Q: What is the target, and where does the binder sit?

A: It is a bacterial EndoU nuclease domain-containing protein from Bacillota, possibly just one domain of it. The binder, a nanobody, is modelled on a site made mostly of loops, with a few strand residues. All structures and binding effects here are computed predictions, not measurements.

Q: Here are the sequences, each numbered sequentially rather than by an antibody scheme.

Target: MLKILRIALKHILEGEINKRGKAVGFHYEGFPTTKGSVIEGTKSIPDDLGVYTGKVEVSGIPKISNGGQSTFFPGNWTSQDVVDAINEAYVNKTFVRGNTYIGTLSTGMKIEMFIDQCGNIISAYPKF

Starting nanobody: EVQLVESGGGLVQAGGSLRLSCAASGRTFSIDAMGWFRQAPGKERTFVARISLRDDSTYYADSVKGRFTISRDNAKNTVYLQMNSLKPEDTAIYYCAAQVRRGPFLLDQYWGQGTQVTVSS

Here is the predicted structure of the unmutated complex.
Amino acid sequence: MLKILRIALKHILEGEINKRGKAVGFHYEGFPTTKGSVIEGTKSIPDDLGVYTGKVEVSGIPKISNGGQSTFFPGNWTSQDVVDAINEAYVNKTFVRGNTYIGTLSTGMKIEMFIDQCGNIISAYPKF
Amino acid sequence: EVQLVESGGGLVQAGGSLRLSCAASGRTFSIDAMGWFRQAPGKERTFVARISLRDDSTYYADSVKGRFTISRDNAKNTVYLQMNSLKPEDTAIYYCAAQVRRGPFLLDQYWGQGTQVTVSS
Repeated sequence: MLKILRIALKHILEGEINKRGKAVGFHYEGFPTTKGSVIEGTKSIPDDLGVYTGKVEVSGIPKISNGGQSTFFPGNWTSQDVVDAINEAYVNKTFVRGNTYIGTLSTGMKIEMFIDQCGNIISAYPKF
Repeated sequence: EVQLVESGGGLVQAGGSLRLSCAASGRTFSIDAMGWFRQAPGKERTFVARISLRDDSTYYADSVKGRFTISRDNAKNTVYLQMNSLKPEDTAIYYCAAQVRRGPFLLDQYWGQGTQVTVSS
């Protein structure tokens, strides 16, 4: 369990509509939610670690960034596996730019994180 | 730009085997990975297996691990799915897919027409 560290799990597991009305987040399909969904037929072939992409809607609003796509943690993971992976990436993180960090898991999976000035992980997702 | 043709589907008894083939044509030099998805009636299309054309690494859905094997013949631009120990729940239309990377988070993905696999009890 991460001490002091807070992860925006609602953003990652369900997605959100931000204050500008835009769909953001949603990077794991294994959590029950009525908000985030992957548009049928848009899922990519997963990589060797199980990471895939798909076009996303949150509460019926299409995501616009990155061609409408999110990258997803493997579908056979539990929600706890997602949290554990983000915690591992945080421990091994390196600075990229601004508030952006990348951690690499022992499996070789890369996780990009946005971390605010208080140390909260405000977004995290797999990176190819 | 990439065309995919599946073959090898059919009717088989539970416990039996089938081998599916997918032949790629067109601009095949740009393909990074190929794989198989399947779709049972009334269900969404789900991932089965994939092989990287860069390093031949493979990845399988949990439901088929140990029973299905993906392989390829580089000389023929053909990918195979060997399906053993088939179960009635493996009944579906099987689709070949080919993936071309366009950017860090952007992929083009091409689909074949599908081939029916029916596993009887």

What does R101L, in the binder's CDR3, do to complex formation?

A: Complex formation is predicted to be strongly disfavoured. Arg101 rests against the target's Phe128, and with leucine no reliable binding arrangement emerges. A hydrophobic side chain alone apparently cannot replace the long, charged arginine.

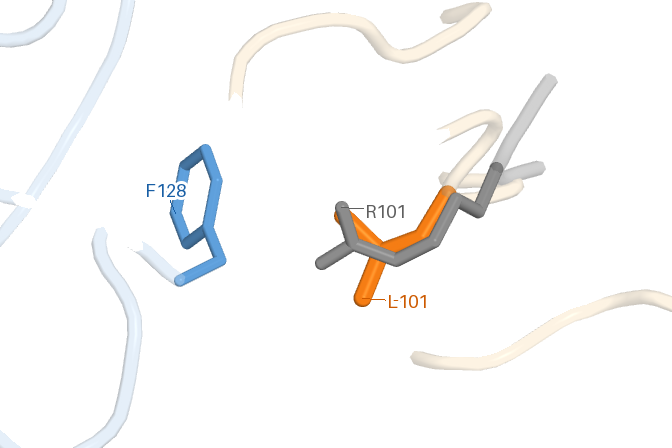
R101L beside target Phe128, with the old side chain gray, the new one orange and the target's residues blue. Each close-up shows one of several predicted models, with close polar atoms joined by dashes; the description keeps to bonds found in a majority of the models.

Q: Assume Y59Q is introduced in CDR2. Is binding predicted to drop?

A: Yes, sharply. Tyr59 lies against the target's Pro46 and Gly50, while the glutamine design has no convincing placement. Aromatic rings often stack well on proline, and glutamine probably cannot supply that broad face.

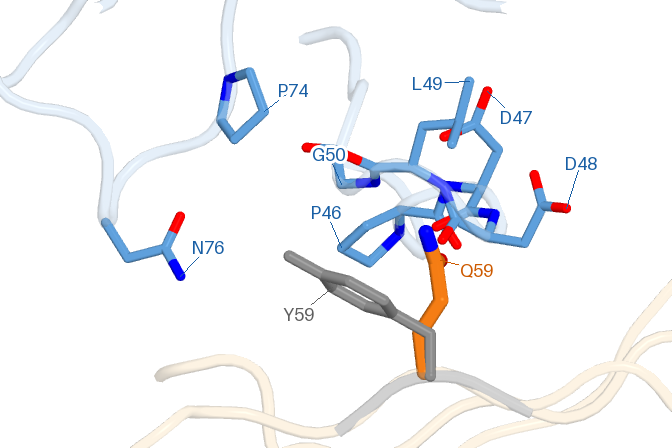
Y59Q laid onto the earlier design's pose, near target Pro46 through Gly50.

Q: Does L106N, in CDR3, strengthen the binder's hold?

A: Yes, predicted binding strengthens, making this the best design so far. Neither leucine nor the more polar asparagine touches the target consistently, so the contacts don't explain the gain.

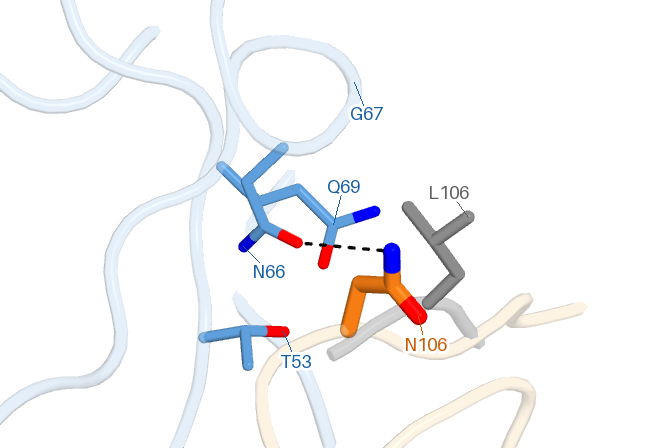
L106N with target Thr53, Asn66, Gly67 and Gln69.

Q: Before I add M34I, in CDR1, to the order sheet, does it hurt binding?

A: No, it's predicted to be essentially neutral. Both hydrophobic side chains only graze the target's Ile45. The best design so far keeps Met34.

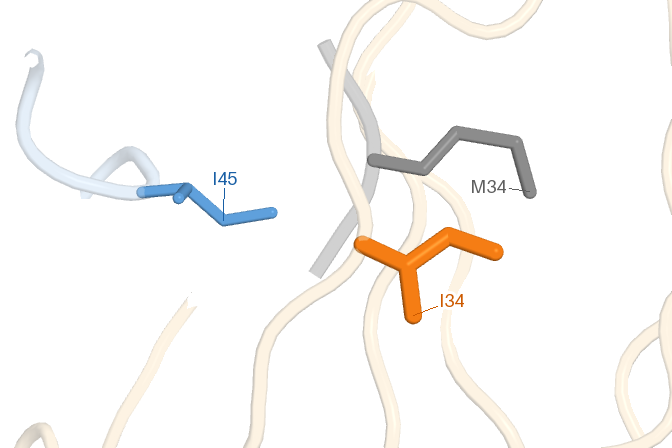
M34I beside target Ile45.

Q: Is R101V likely to make the binder stickier?

A: No, it's predicted to be far less sticky. Arginine's contact with target Phe128 gives way to an uncertain complex. Valine is short, branched and uncharged, so lost reach or lost charge could be responsible.

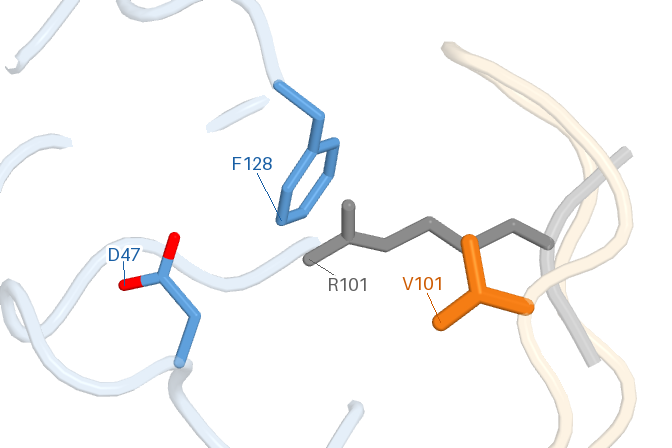
R101V with target Asp47 and Phe128.

Q: What is the prediction for complex formation with F29S, in CDR1?

A: It is predicted to be favoured, and F29S joins L106N in the best design so far. Neither phenylalanine nor serine makes a lasting target contact here, but the binder's Phe105 gains packing and a backbone hydrogen bond with target Gln69. Removing a bulky ring may let the loops settle differently.

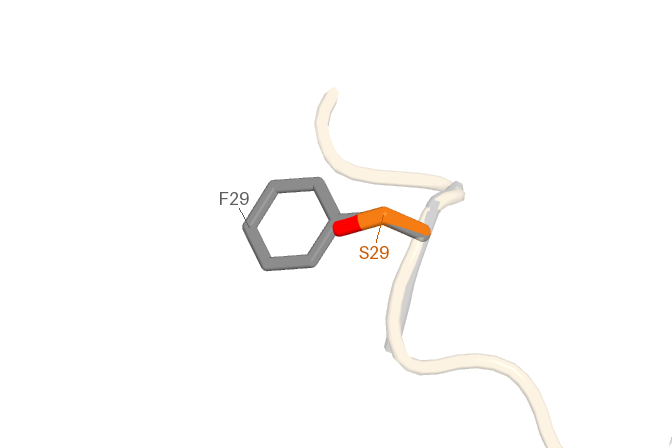
F29S, with the old binder laid onto the new pose and no target residue close enough to draw.

Q: Suppose R50D goes into CDR2. Is binding predicted to drop?

A: Yes, steeply. Arg50 packs against the target's Ile45, Asp47 and Asp48 and hydrogen-bonds to the backbone of its Pro46. Aspartate yields no dependable complex, plausibly because it cannot donate that bond and brings negative charge toward two acidic residues.

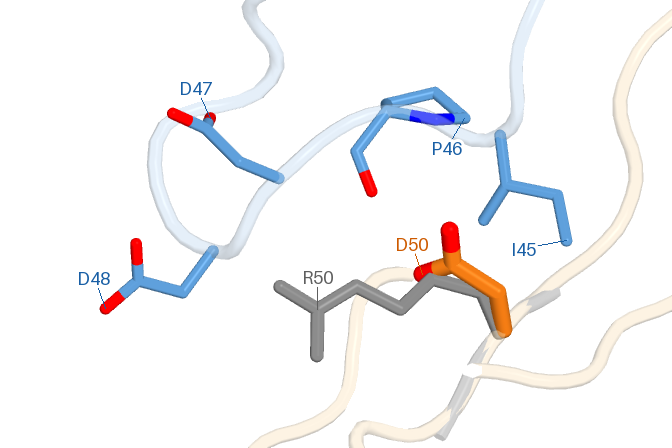
R50D laid onto the earlier design's pose, with target Ile45 through Asp48.

Q: Does F105L, in CDR3, tighten the binder's grip?

A: No, predicted binding gets weaker. Phe105 spreads across the target's Thr53, Asn66, Gln69, Ser70 and Thr71, mostly strand residues. Leucine keeps the backbone hydrogen bond to Gln69 but packs only against Asn66. Although this patch is polar, a broad ring seems to cover it better.

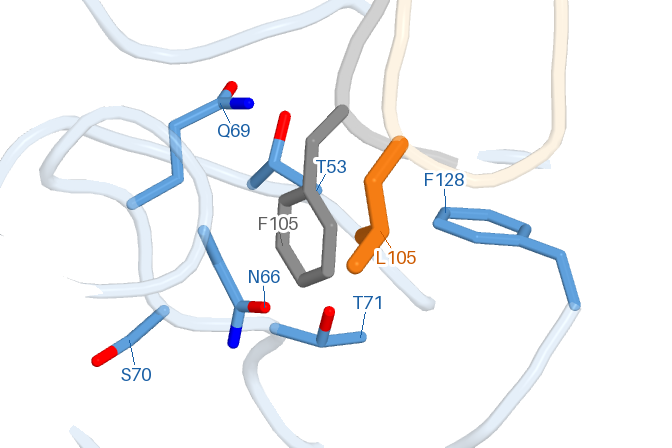
F105L with target Thr53, Asn66, Gln69, Ser70 and Thr71.

Q: Before I order Q109I, in CDR3, does it hurt binding?

A: Yes, predicted binding suffers badly. Gln109 hydrogen-bonds to the target backbone at Lys43 and Ile45 and nestles against Ser44 and Ile45. The isoleucine design cannot be placed with confidence, probably because its side chain cannot form those bonds.

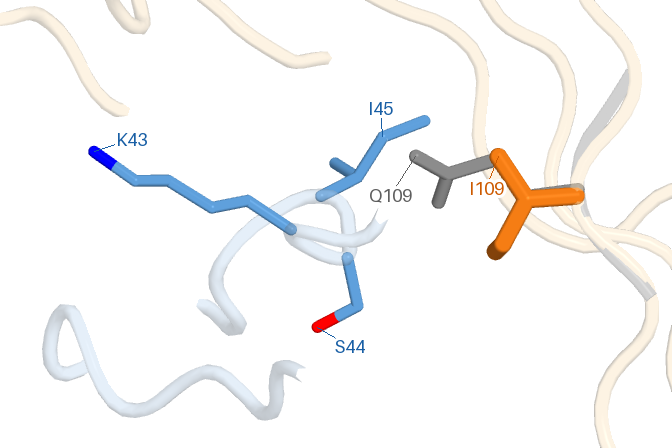
Q109I laid onto the earlier design's pose, with target Lys43, Ser44 and Ile45.

Q: Is R50V likely to give a stickier binder?

A: No, a much less sticky one is expected. No clear binding arrangement remains. Valine could in principle suit the target's Ile45, but it lacks arginine's charge near Asp47 and Asp48 and its hydrogen bond to Pro46, which may explain the loss.

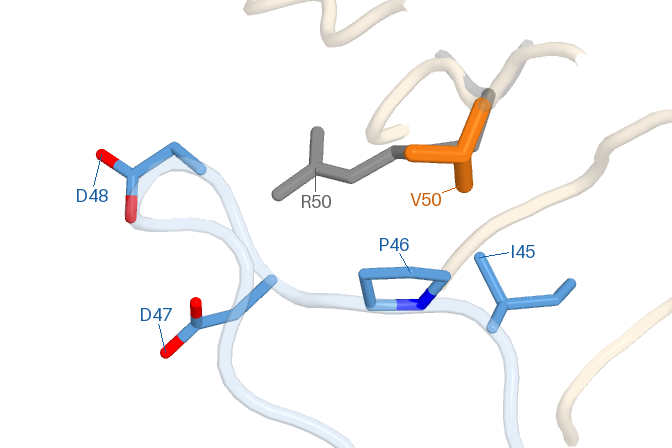
R50V laid onto the earlier design's pose, with target Ile45 through Asp48.

Q: How does Y59F affect complex formation?

A: It is predicted to be strongly disfavoured. In the best design so far, Tyr59 touches the target's Pro46, Asp48, Leu49 and Gly50. Phenylalanine retains only Pro46 and Gly50, and the binder's Phe105 loses its packing and hydrogen bond with target Gln69. Only a hydroxyl is removed, so together with Y59Q this suggests that both the ring and its polar tip matter.

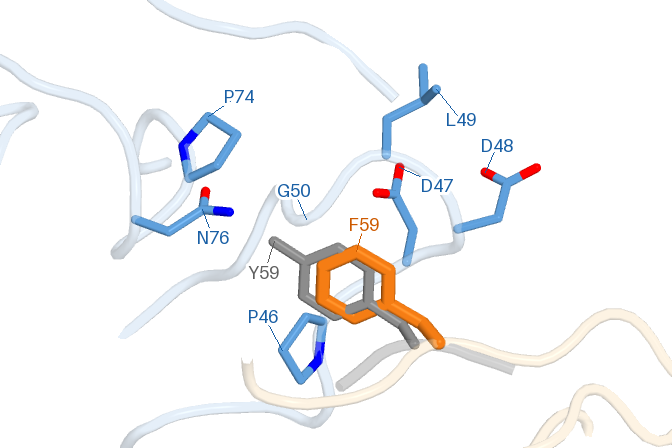
Y59F with target Pro46 through Gly50, Pro74 and Asn76.

Q: Assume R101A is introduced. Does predicted binding fall?

A: Yes, a long way. Arg101 now hydrogen-bonds to the target's Ser44 as well as touching Phe128. Alanine leaves the binder's placement unresolved, presumably because a methyl group can do neither job.

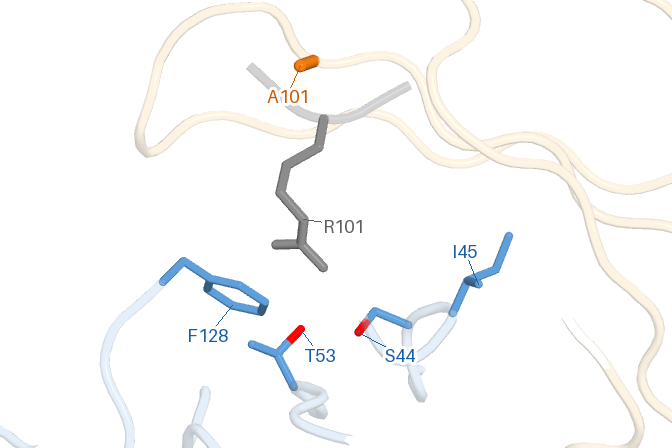
R101A with target Ser44, Ile45, Thr53 and Phe128.

Q: Does P104T, in CDR3, strengthen the hold?

A: No, predicted binding stays roughly where it is. Pro104 only brushes the target's Thr53 and Phe128, whereas threonine packs against Phe128. The binder's Glu44 also no longer sits near the like-charged target Glu29. These apparent benefits bring no clear gain, so Pro104 stays.

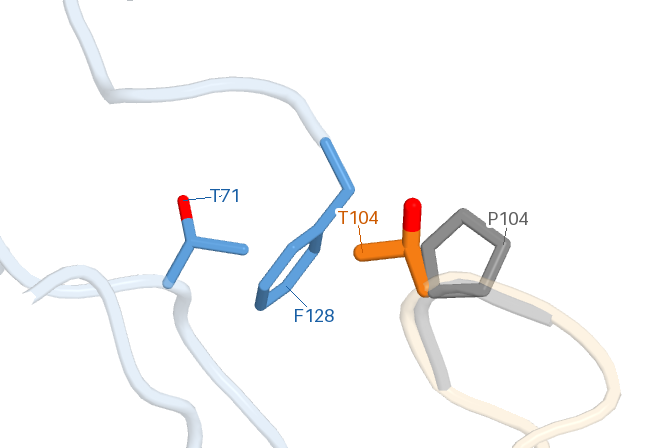
P104T with target Thr71 and Phe128.

Q: Before R50F goes on the order sheet, does it hurt binding?

A: Yes, binding is expected to suffer greatly. The phenylalanine design finds no trustworthy fit. Bulk apparently cannot substitute for arginine's hydrogen bond to target Pro46 and its charge beside the two aspartates.

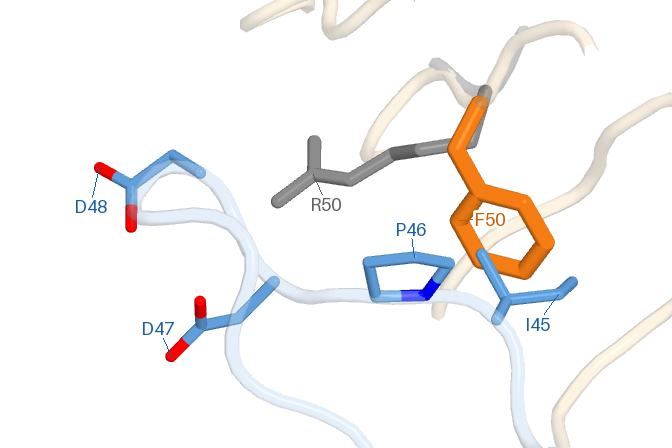
R50F laid onto the earlier design's pose, with target Ile45 through Asp48.

Q: Is R101K likely to make the binder stickier?

A: No, it's predicted to be less sticky, though the loss is smaller than with leucine, valine or alanine. Lysine hydrogen-bonds to the backbone of target Phe128, replacing arginine's packing there and its bond to Ser44. The binder's Phe105 also loses its contacts with target Gln69 and Thr71. Positive charge seems to help, with arginine's flat guanidinium group adding something more.

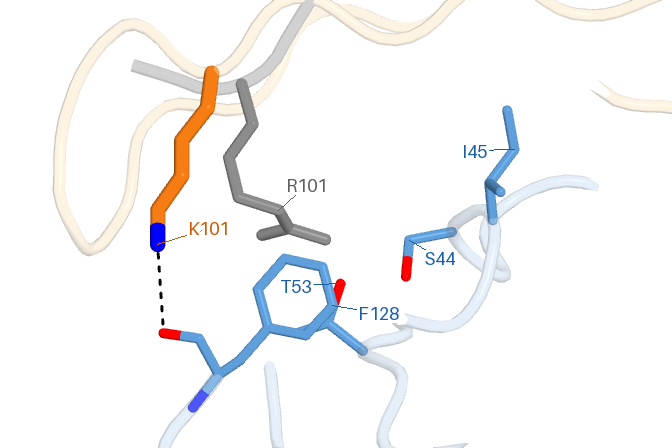
R101K with target Ser44, Ile45, Thr53 and Phe128.

Q: What is the outcome of R50E for complex formation?

A: It is predicted to be strongly disfavoured. Arginine's contacts along target Ile45 to Asp48 give way to a poorly defined complex. Repulsion may contribute, but neutral valine and phenylalanine also fare very badly, so losing arginine itself is the likelier common cause.

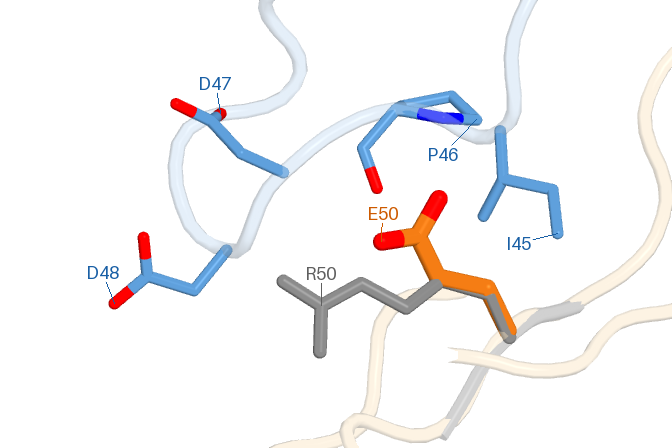
R50E laid onto the earlier design's pose, with target Ile45 through Asp48.

Q: Which design is best overall?

A: L106N/F29S. Its predicted binding is far better than the starting nanobody's, with moderate confidence in the modelled interface.

Final sequence: EVQLVESGGGLVQAGGSLRLSCAASGRTSSIDAMGWFRQAPGKERTFVARISLRDDSTYYADSVKGRFTISRDNAKNTVYLQMNSLKPEDTAIYYCAAQVRRGPFNLDQYWGQGTQVTVSS

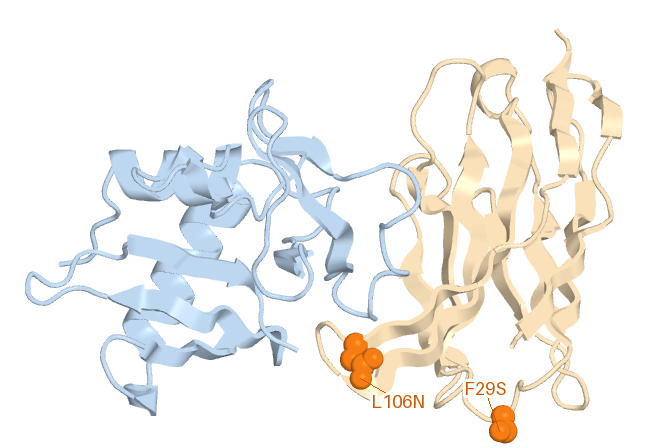
The whole final complex, with the target pale blue, the binder pale orange and the L106N/F29S side chains as orange spheres.

Q: What does this target want from a binder?

A: The predictions favour a close grip on the target loop from Lys43 to Gly50. The binder's Phe37 and Ala97 pack against target Ile45 and its Phe47 against Pro46, while its Gln99 bonds to the Ile45 backbone, though no change tests these four.

Among the tested binder positions, they favour arginine at 50 beside the acidic pair, tyrosine with its hydroxyl at 59, and glutamine at 109 for bonds to the target backbone. They also favour arginine at 101, bridging target Ser44 and Phe128, and a broad ring at 105 over the strands. Serine at 29 and asparagine at 106 are preferred despite making no steady target contact.

On these predictions, avoid acidic or hydrophobic replacements for Arg50 and aliphatic ones for Arg101 or Gln109. Even the conservative changes Y59F, R101K and F105L weaken predicted binding.